The binder, a nanobody, covers a lysine-rich stretch of β-sheet on the ubiquitin-like protein ATG12 from Triparma laevis, together with part of a helix and an acidic loop. All structures and binding outcomes described here come from a model, and none has been measured.

Target sequence: MSEAASSSTPPAPPPNPPDPKVKIYLMPVGSAPILKRSKFKVSASSPWSQLVMFVRKQLALAPDASLHLYLGSAFSPNMDEQVGGLSECFRVGEELQVQYSIQEAWG

Starting binder: EVQLLESGGGLVQPGGSLRLSCAASGRTDDIYSMAWFRQAPGKERELVSEIDVIDPPTYADSVKGRFTISRDNSKNTLYLQMNSLKPEDTAVYYCNAEVSGRRSTRDYWGQGTLVTVSS

Numbering runs sequentially along each chain, without an antibody scheme. The target's strands carry K21, K23, K39 and K41, its F40 and V42 form a hydrophobic patch with F54 of the helix, and its acidic loop supplies E94 and E95. Every substitution is in the binder, and each mutant is compared with the parent, the best design up to that point.

## Mutant 1: Y32->R

In CDR1, Y32 lies against target K23, K39, F40 and E95 and hydrogen-bonds to E95. With Y32->R, computed binding goes down sharply. The model cannot place the mutant reliably. Arginine probably suffers from both losing the aromatic ring and bringing positive charge among lysines.

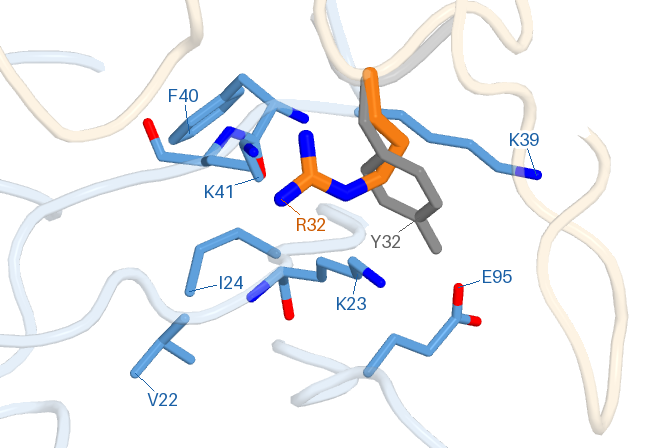
Y32->R on the parent's pose, with the old side chain gray, the new one orange and target residues, including K23, K39, F40 and E95, blue. Throughout, dashed lines are the polar contacts of just the one model drawn; only those that persist from model to model count as bonds in the text.

## Mutant 2: D55->N, S100->V

D55 in CDR2 forms a salt bridge with target K21, touches V42 and hydrogen-bonds to S43, while S100 in CDR3 hydrogen-bonds to target K39. The double mutant is a far poorer predicted binder. No dependable pose emerges. Losing the charge, the hydroxyl or both could be responsible.

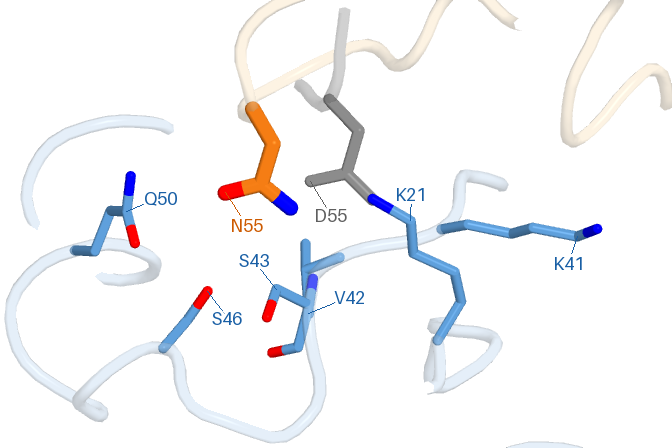
D55->N with target K21, V42 and S43.

## Mutant 3: D30->F, S104->T

Binder D30 makes a salt bridge with target K39, and binder S104 rests on target E94. Computed binding is essentially unchanged by these substitutions, and the parent is kept. F30 finds no lasting partner and T104 only grazes E94, which suggests that the salt bridge at position 30 is dispensable.

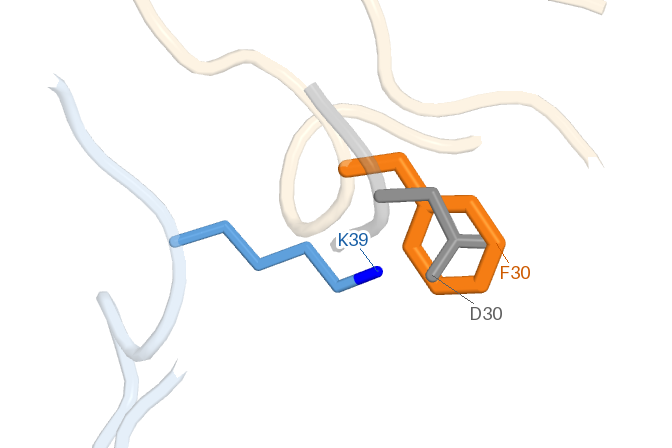
D30->F beside target K39.

## Mutant 4: I54->G, S100->Q

I54 in CDR2 sits against target F40, V42, Q50 and F54, and binder S100 meets target K39. The modelled interaction gets much weaker, with no trustworthy placement. Glycine would leave the hydrophobic patch uncovered, although the longer glutamine may also contribute.

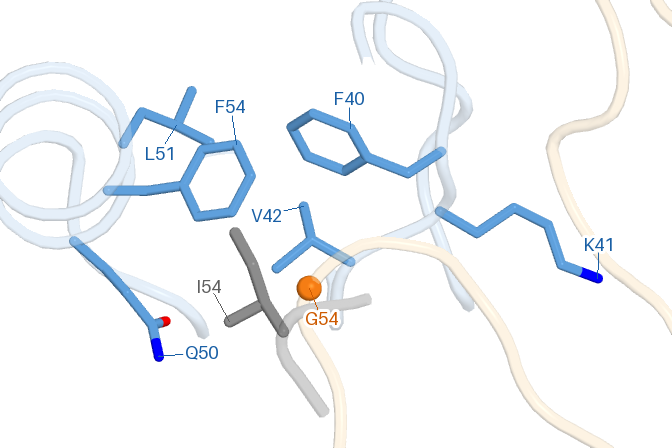
I54->G on the parent's pose, with target F40, V42, Q50 and F54.

## Mutant 5: Y32->G, S33->N

These substitutions replace the ring touching target K23, K39, F40 and E95 and the serine touching target K41. The mutant is far inferior by the score. The binder shifts, leaving G32 just brushing target R37 and N33 just brushing target K21. The backbone of binder I31 gains a hydrogen bond to R37, but binder D30, E50 and E98 each lose a salt bridge. The ring may help hold those charges in register.

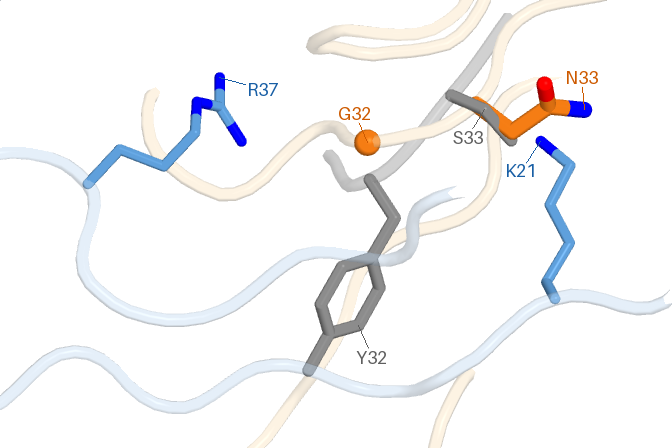
Y32->G and S33->N near target K21 and R37, with the parent laid onto the new pose.

## Mutant 6: D30->G, T105->V

Binder D30 pairs with target K39, and T105 in CDR3 hydrogen-bonds to target K23 and E94. The predicted effect is strongly negative, and the pose is uncertain. Since mutant 3 tolerates losing D30, suspicion falls on valine, which has threonine's shape without its hydroxyl. Added flexibility from glycine cannot be excluded.

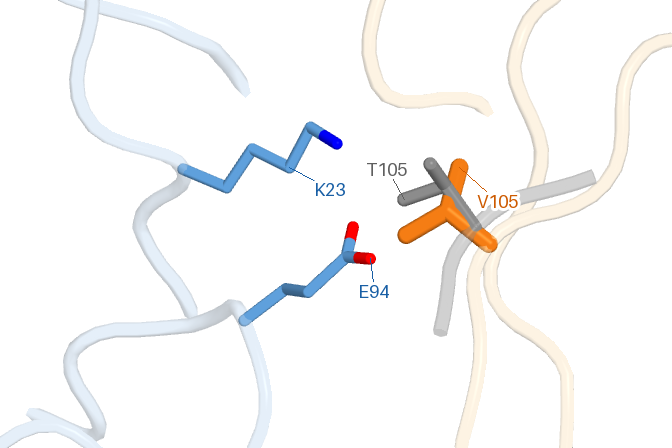
T105->V on the parent's pose, with target K23 and E94.

## Mutant 7: Y32->W, I54->E

Y32->W enlarges the ring beside target K23, K39, F40 and E95, and I54->E replaces the side chain on target F40, V42, Q50 and F54. Computed binding goes down steeply. The model settles on no convincing arrangement. Burying a carboxylate in the hydrophobic patch is a plausible cause, but the pair does not separate the two effects.

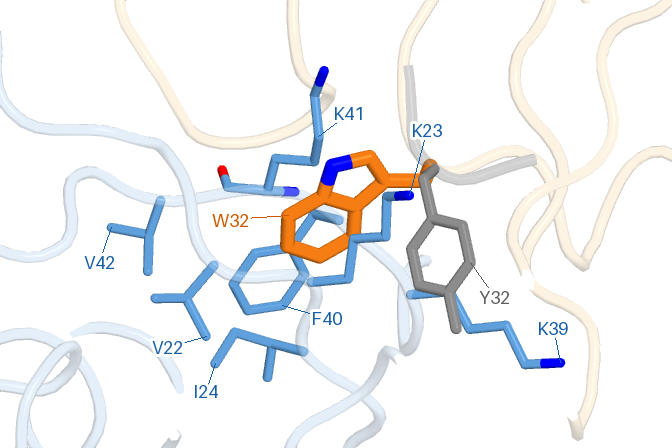
Y32->W on the parent's pose, with target K23, I24, K39, F40 and K41.

## Mutant 8: Y32->P, S100->Y

Binder Y32 spans target K23, K39, F40 and E95, and binder S100 hydrogen-bonds to K39. This mutant is a poorer predicted binder. In a shifted pose, P32 keeps only F40, while Y100 reaches K23, K39 and F40. Binder D30 loses its salt bridge to K39, E98 its salt bridge to K23, and T105 its packing against K23. The new ring may partly stand in for the old one.

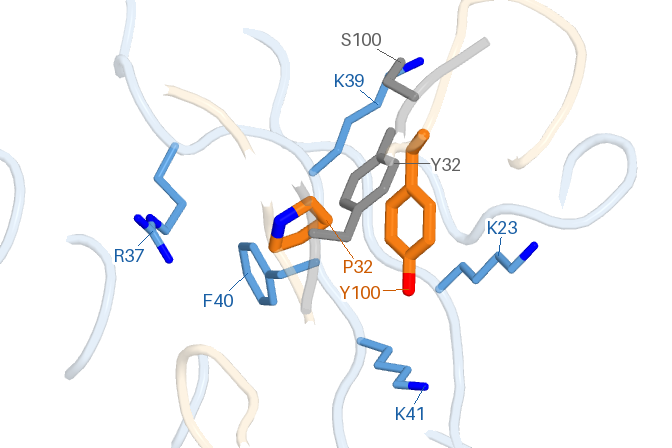
Y32->P and S100->Y near target K23, K39 and F40, with the parent laid onto the new pose.

## Mutant 9: E50->D, D55->E

Binder E50 forms a salt bridge with target K41, and binder D55 engages target K21, V42 and S43. Both substitutions preserve charge and alter length. The modelled interaction gets weaker. D50 no longer reaches K41, whereas E55 keeps the old partners and adds a hydrogen bond to target S46. Binder D52 trades its K21 salt bridge for a hydrogen bond to the K41 backbone. Reach therefore seems to matter as well as charge.

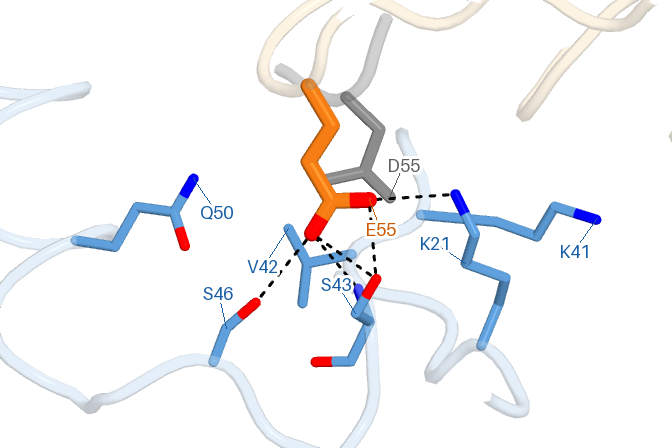
D55->E with target K21, V42, S43 and S46.

## Mutant 10: D30->N, R102->G

Binder D30 has its salt bridge to target K39, while R102 in CDR3 makes no consistent contact. Computed binding goes up, and this mutant becomes the parent. The pose moves, N30 hydrogen-bonds to K39, and G102 stays off the target. The contacts do not explain the gain. Removing a positive charge from a binder facing lysines, or freeing the loop, might help, but neither substitution is tested alone.

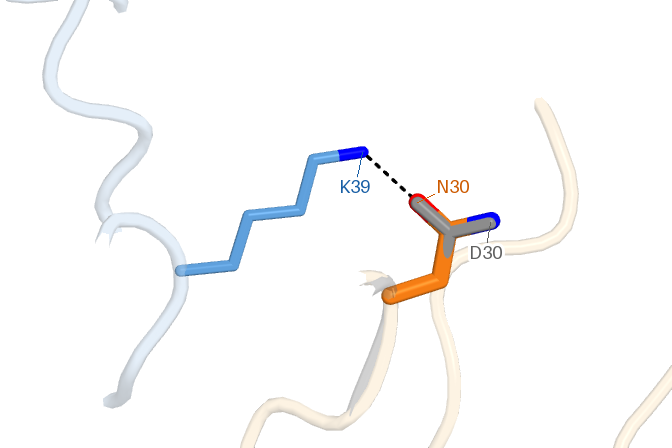
D30->N beside target K39, with the earlier binder laid onto the new pose.

## Mutant 11: D55->S

In the new parent, D55 pairs with target K21, touches V42 and hydrogen-bonds to the S43 backbone. D55->S is far inferior by the score and has no reliable pose. This single substitution points to a need for the carboxylate, consistent with the large loss in the mutant carrying asparagine here and the smaller loss in the one carrying glutamate.

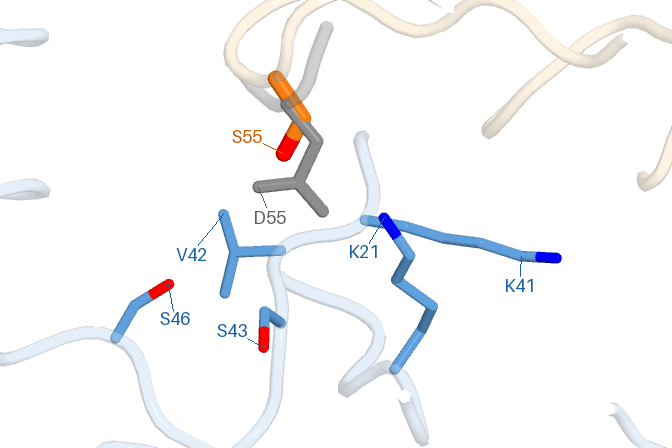
D55->S with target K21, V42 and S43.

## Mutant 12: T105->S

Binder T105 hydrogen-bonds to target K23 and E94 and leans on K23. The predicted effect of T105->S is positive, and it is carried forward. Serine keeps these contacts and restores a backbone hydrogen bond to E94 seen in the starting design. Dropping the methyl group while keeping the hydroxyl may let the loop sit more comfortably.

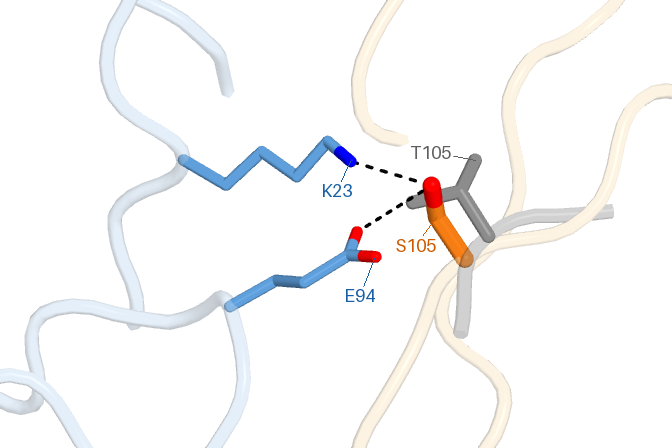
T105->S with target K23 and E94.

## Mutant 13: T28->I

T28 in CDR1 has no persistent contact with the target. T28->I leaves computed binding about level and is not adopted. Isoleucine finds no partner either, so the position probably lies outside the interface.

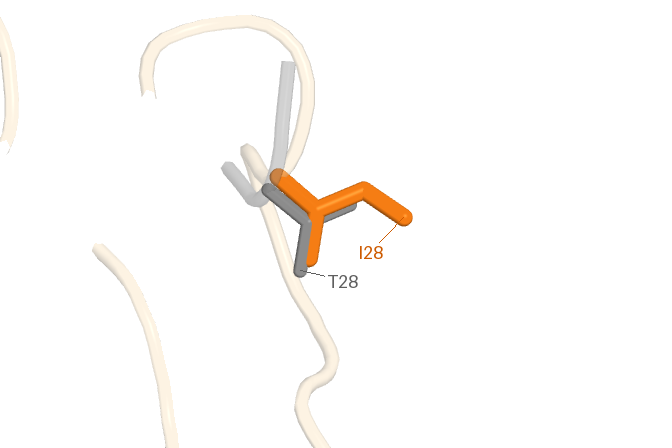
T28->I, with no target residue near enough to draw.

## Mutant 14: Y32->W, D52->Y

Binder Y32 now touches target K23, K39, F40 and K41 and hydrogen-bonds to E95, while binder D52 forms a salt bridge with target K21. The modelled interaction gets stronger, and both substitutions pass into the parent. W32 gives up the hydrogen bond but extends its packing to target I24 and E95. Y52 lies along K21 and K41, and binder S105 stops packing against K23. Broad rings plausibly suit the hydrocarbon stems of lysines, though neither can be credited alone. Tryptophan's acceptance here suggests that I54->E is the liability in mutant 7.

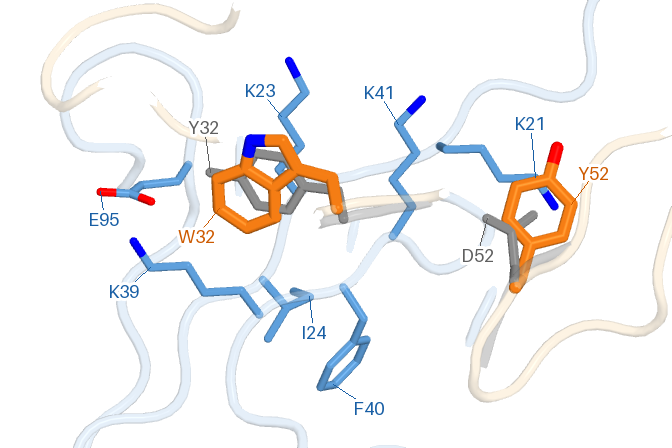
Y32->W and D52->Y near target K21, K23, I24, F40 and K41, with the earlier binder laid onto the new pose.

## Mutant 15: I54->L, S105->E

Binder I54 covers target F40, V42, Q50 and F54, and binder S105 hydrogen-bonds to target K23 and E94. The result is a much poorer predicted binder. The pose changes: L54 keeps the hydrophobic contacts but loses Q50, and E105 merely skims target P10. Hydrogen bonds from binder N73 to target R37 and from binder S100 to target K39 disappear, and binder R106 approaches the like-charged target K41. Repulsion between glutamate and E94 is a likely cause, although leucine's different branching may share the blame.

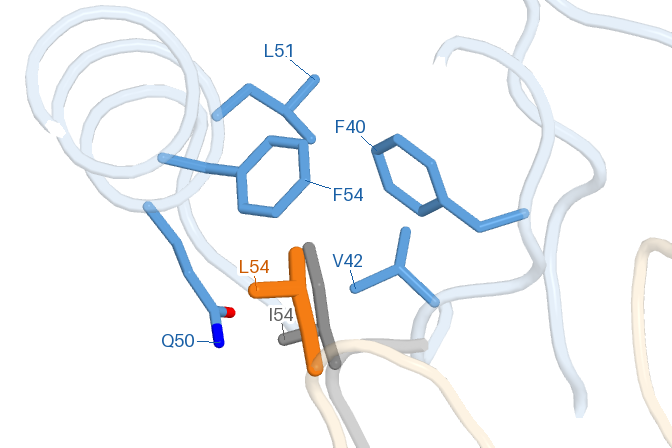
I54->L with target F40, V42, Q50 and F54.

## Mutant 16: W32->Q, D55->I

Binder W32 lies across target K23, I24, K39, F40, K41 and E95, and binder D55 engages target K21, V42 and S43. Replacing both sends computed binding far down. No well-defined complex results, presumably because the aromatic surface and the salt bridge vanish together.

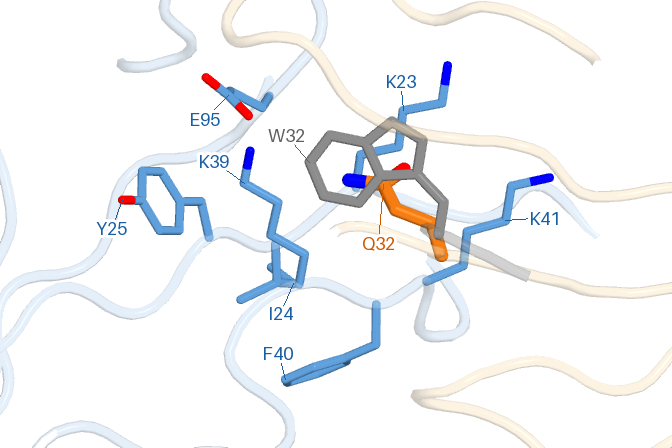
W32->Q on the parent's pose, with target K23, I24, K39, F40, K41 and E95.

## Mutant 17: N30->Q, W32->N

Binder N30 hydrogen-bonds to target K39, and binder W32 covers the target's strands around K23 and F40. The predicted effect is large and negative. The binder repositions, with Q30 scarcely reaching K39 and binder S100 losing it. N32 touches target F40 and K41 and makes a backbone-to-backbone hydrogen bond with K41, which apparently cannot replace the broad contact of the ring.

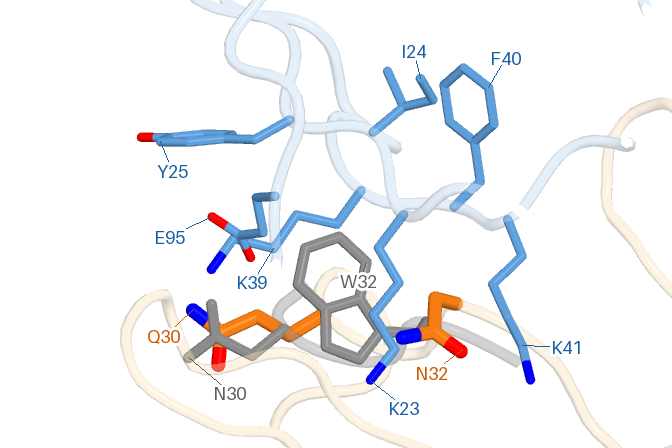
W32->N and N30->Q with target K23, K39, F40 and K41.

## Mutant 18: S105->R

Binder S105 hydrogen-bonds to target K23 and E94, with its backbone also bonding to E94. With S105->R, the modelled interaction gets weaker. Arginine makes no stable contact, even with the acidic E94. Binder E98 is no longer close to that like charge, but binder R106 moves near target K41. The site seems to favor a small hydroxyl over a long charged side chain.

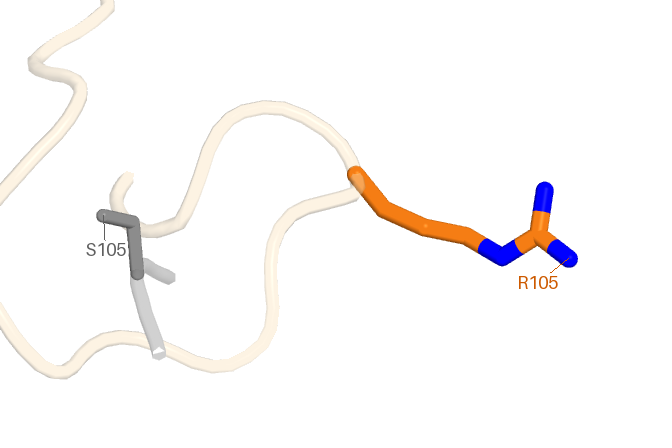
S105->R, with the parent laid onto the new pose and no target residue near enough to draw.

## What the predictions favor

The best design overall is mutant 14, which carries D30->N, Y32->W, D52->Y, R102->G and T105->S and is far superior to the starting binder by the score. Its interface is modelled with confidence.

Final binder: EVQLLESGGGLVQPGGSLRLSCAASGRTDNIWSMAWFRQAPGKERELVSEIYVIDPPTYADSVKGRFTISRDNSKNTLYLQMNSLKPEDTAVYYCNAEVSGGRSSRDYWGQGTLVTVSS

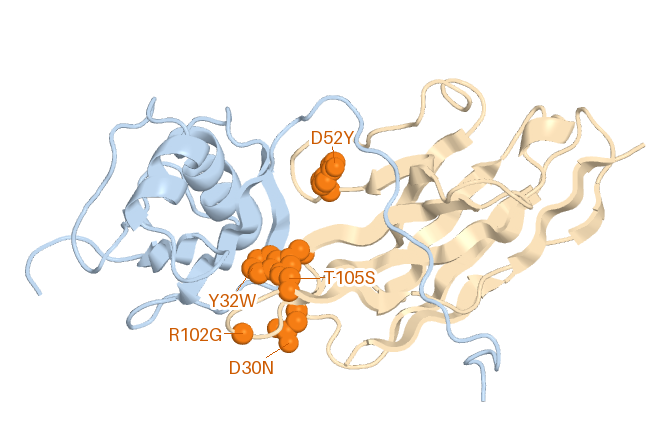
The final complex, with the target pale blue, the binder pale orange and side chains that differ from the start as orange spheres.

The predictions favor a binder that meets this target's lysines with both aromatic surface and well-placed acids. Binder position 32 calls for a large ring across the strands, and the best combination is tryptophan there with tyrosine at 52, against target K21 and K41. Binder position 55 is best served by aspartate, paired with target K21 and bonded to the S43 backbone. Binder E50 and E98 add salt bridges to target K41, and E98 also to K23, although neither is tested alone.

Binder V53 and I54 supply aliphatic side chains for the patch around target F40 and F54. In CDR3, small hydroxyls are favored: serine at 105 for target K23 and E94 and, less certainly, at 100 for target K39. Binder positions 28, 30 and 104 appear more permissive, and 102 needs no arginine.

The predictions argue against small or nonaromatic residues at binder position 32, loss of the charge at 55, and long charged side chains at 105. On the weaker evidence of paired substitutions, they also discourage glycine or an acid at 54, a shorter acid at 50, and removal of the hydroxyl at 100 or 105.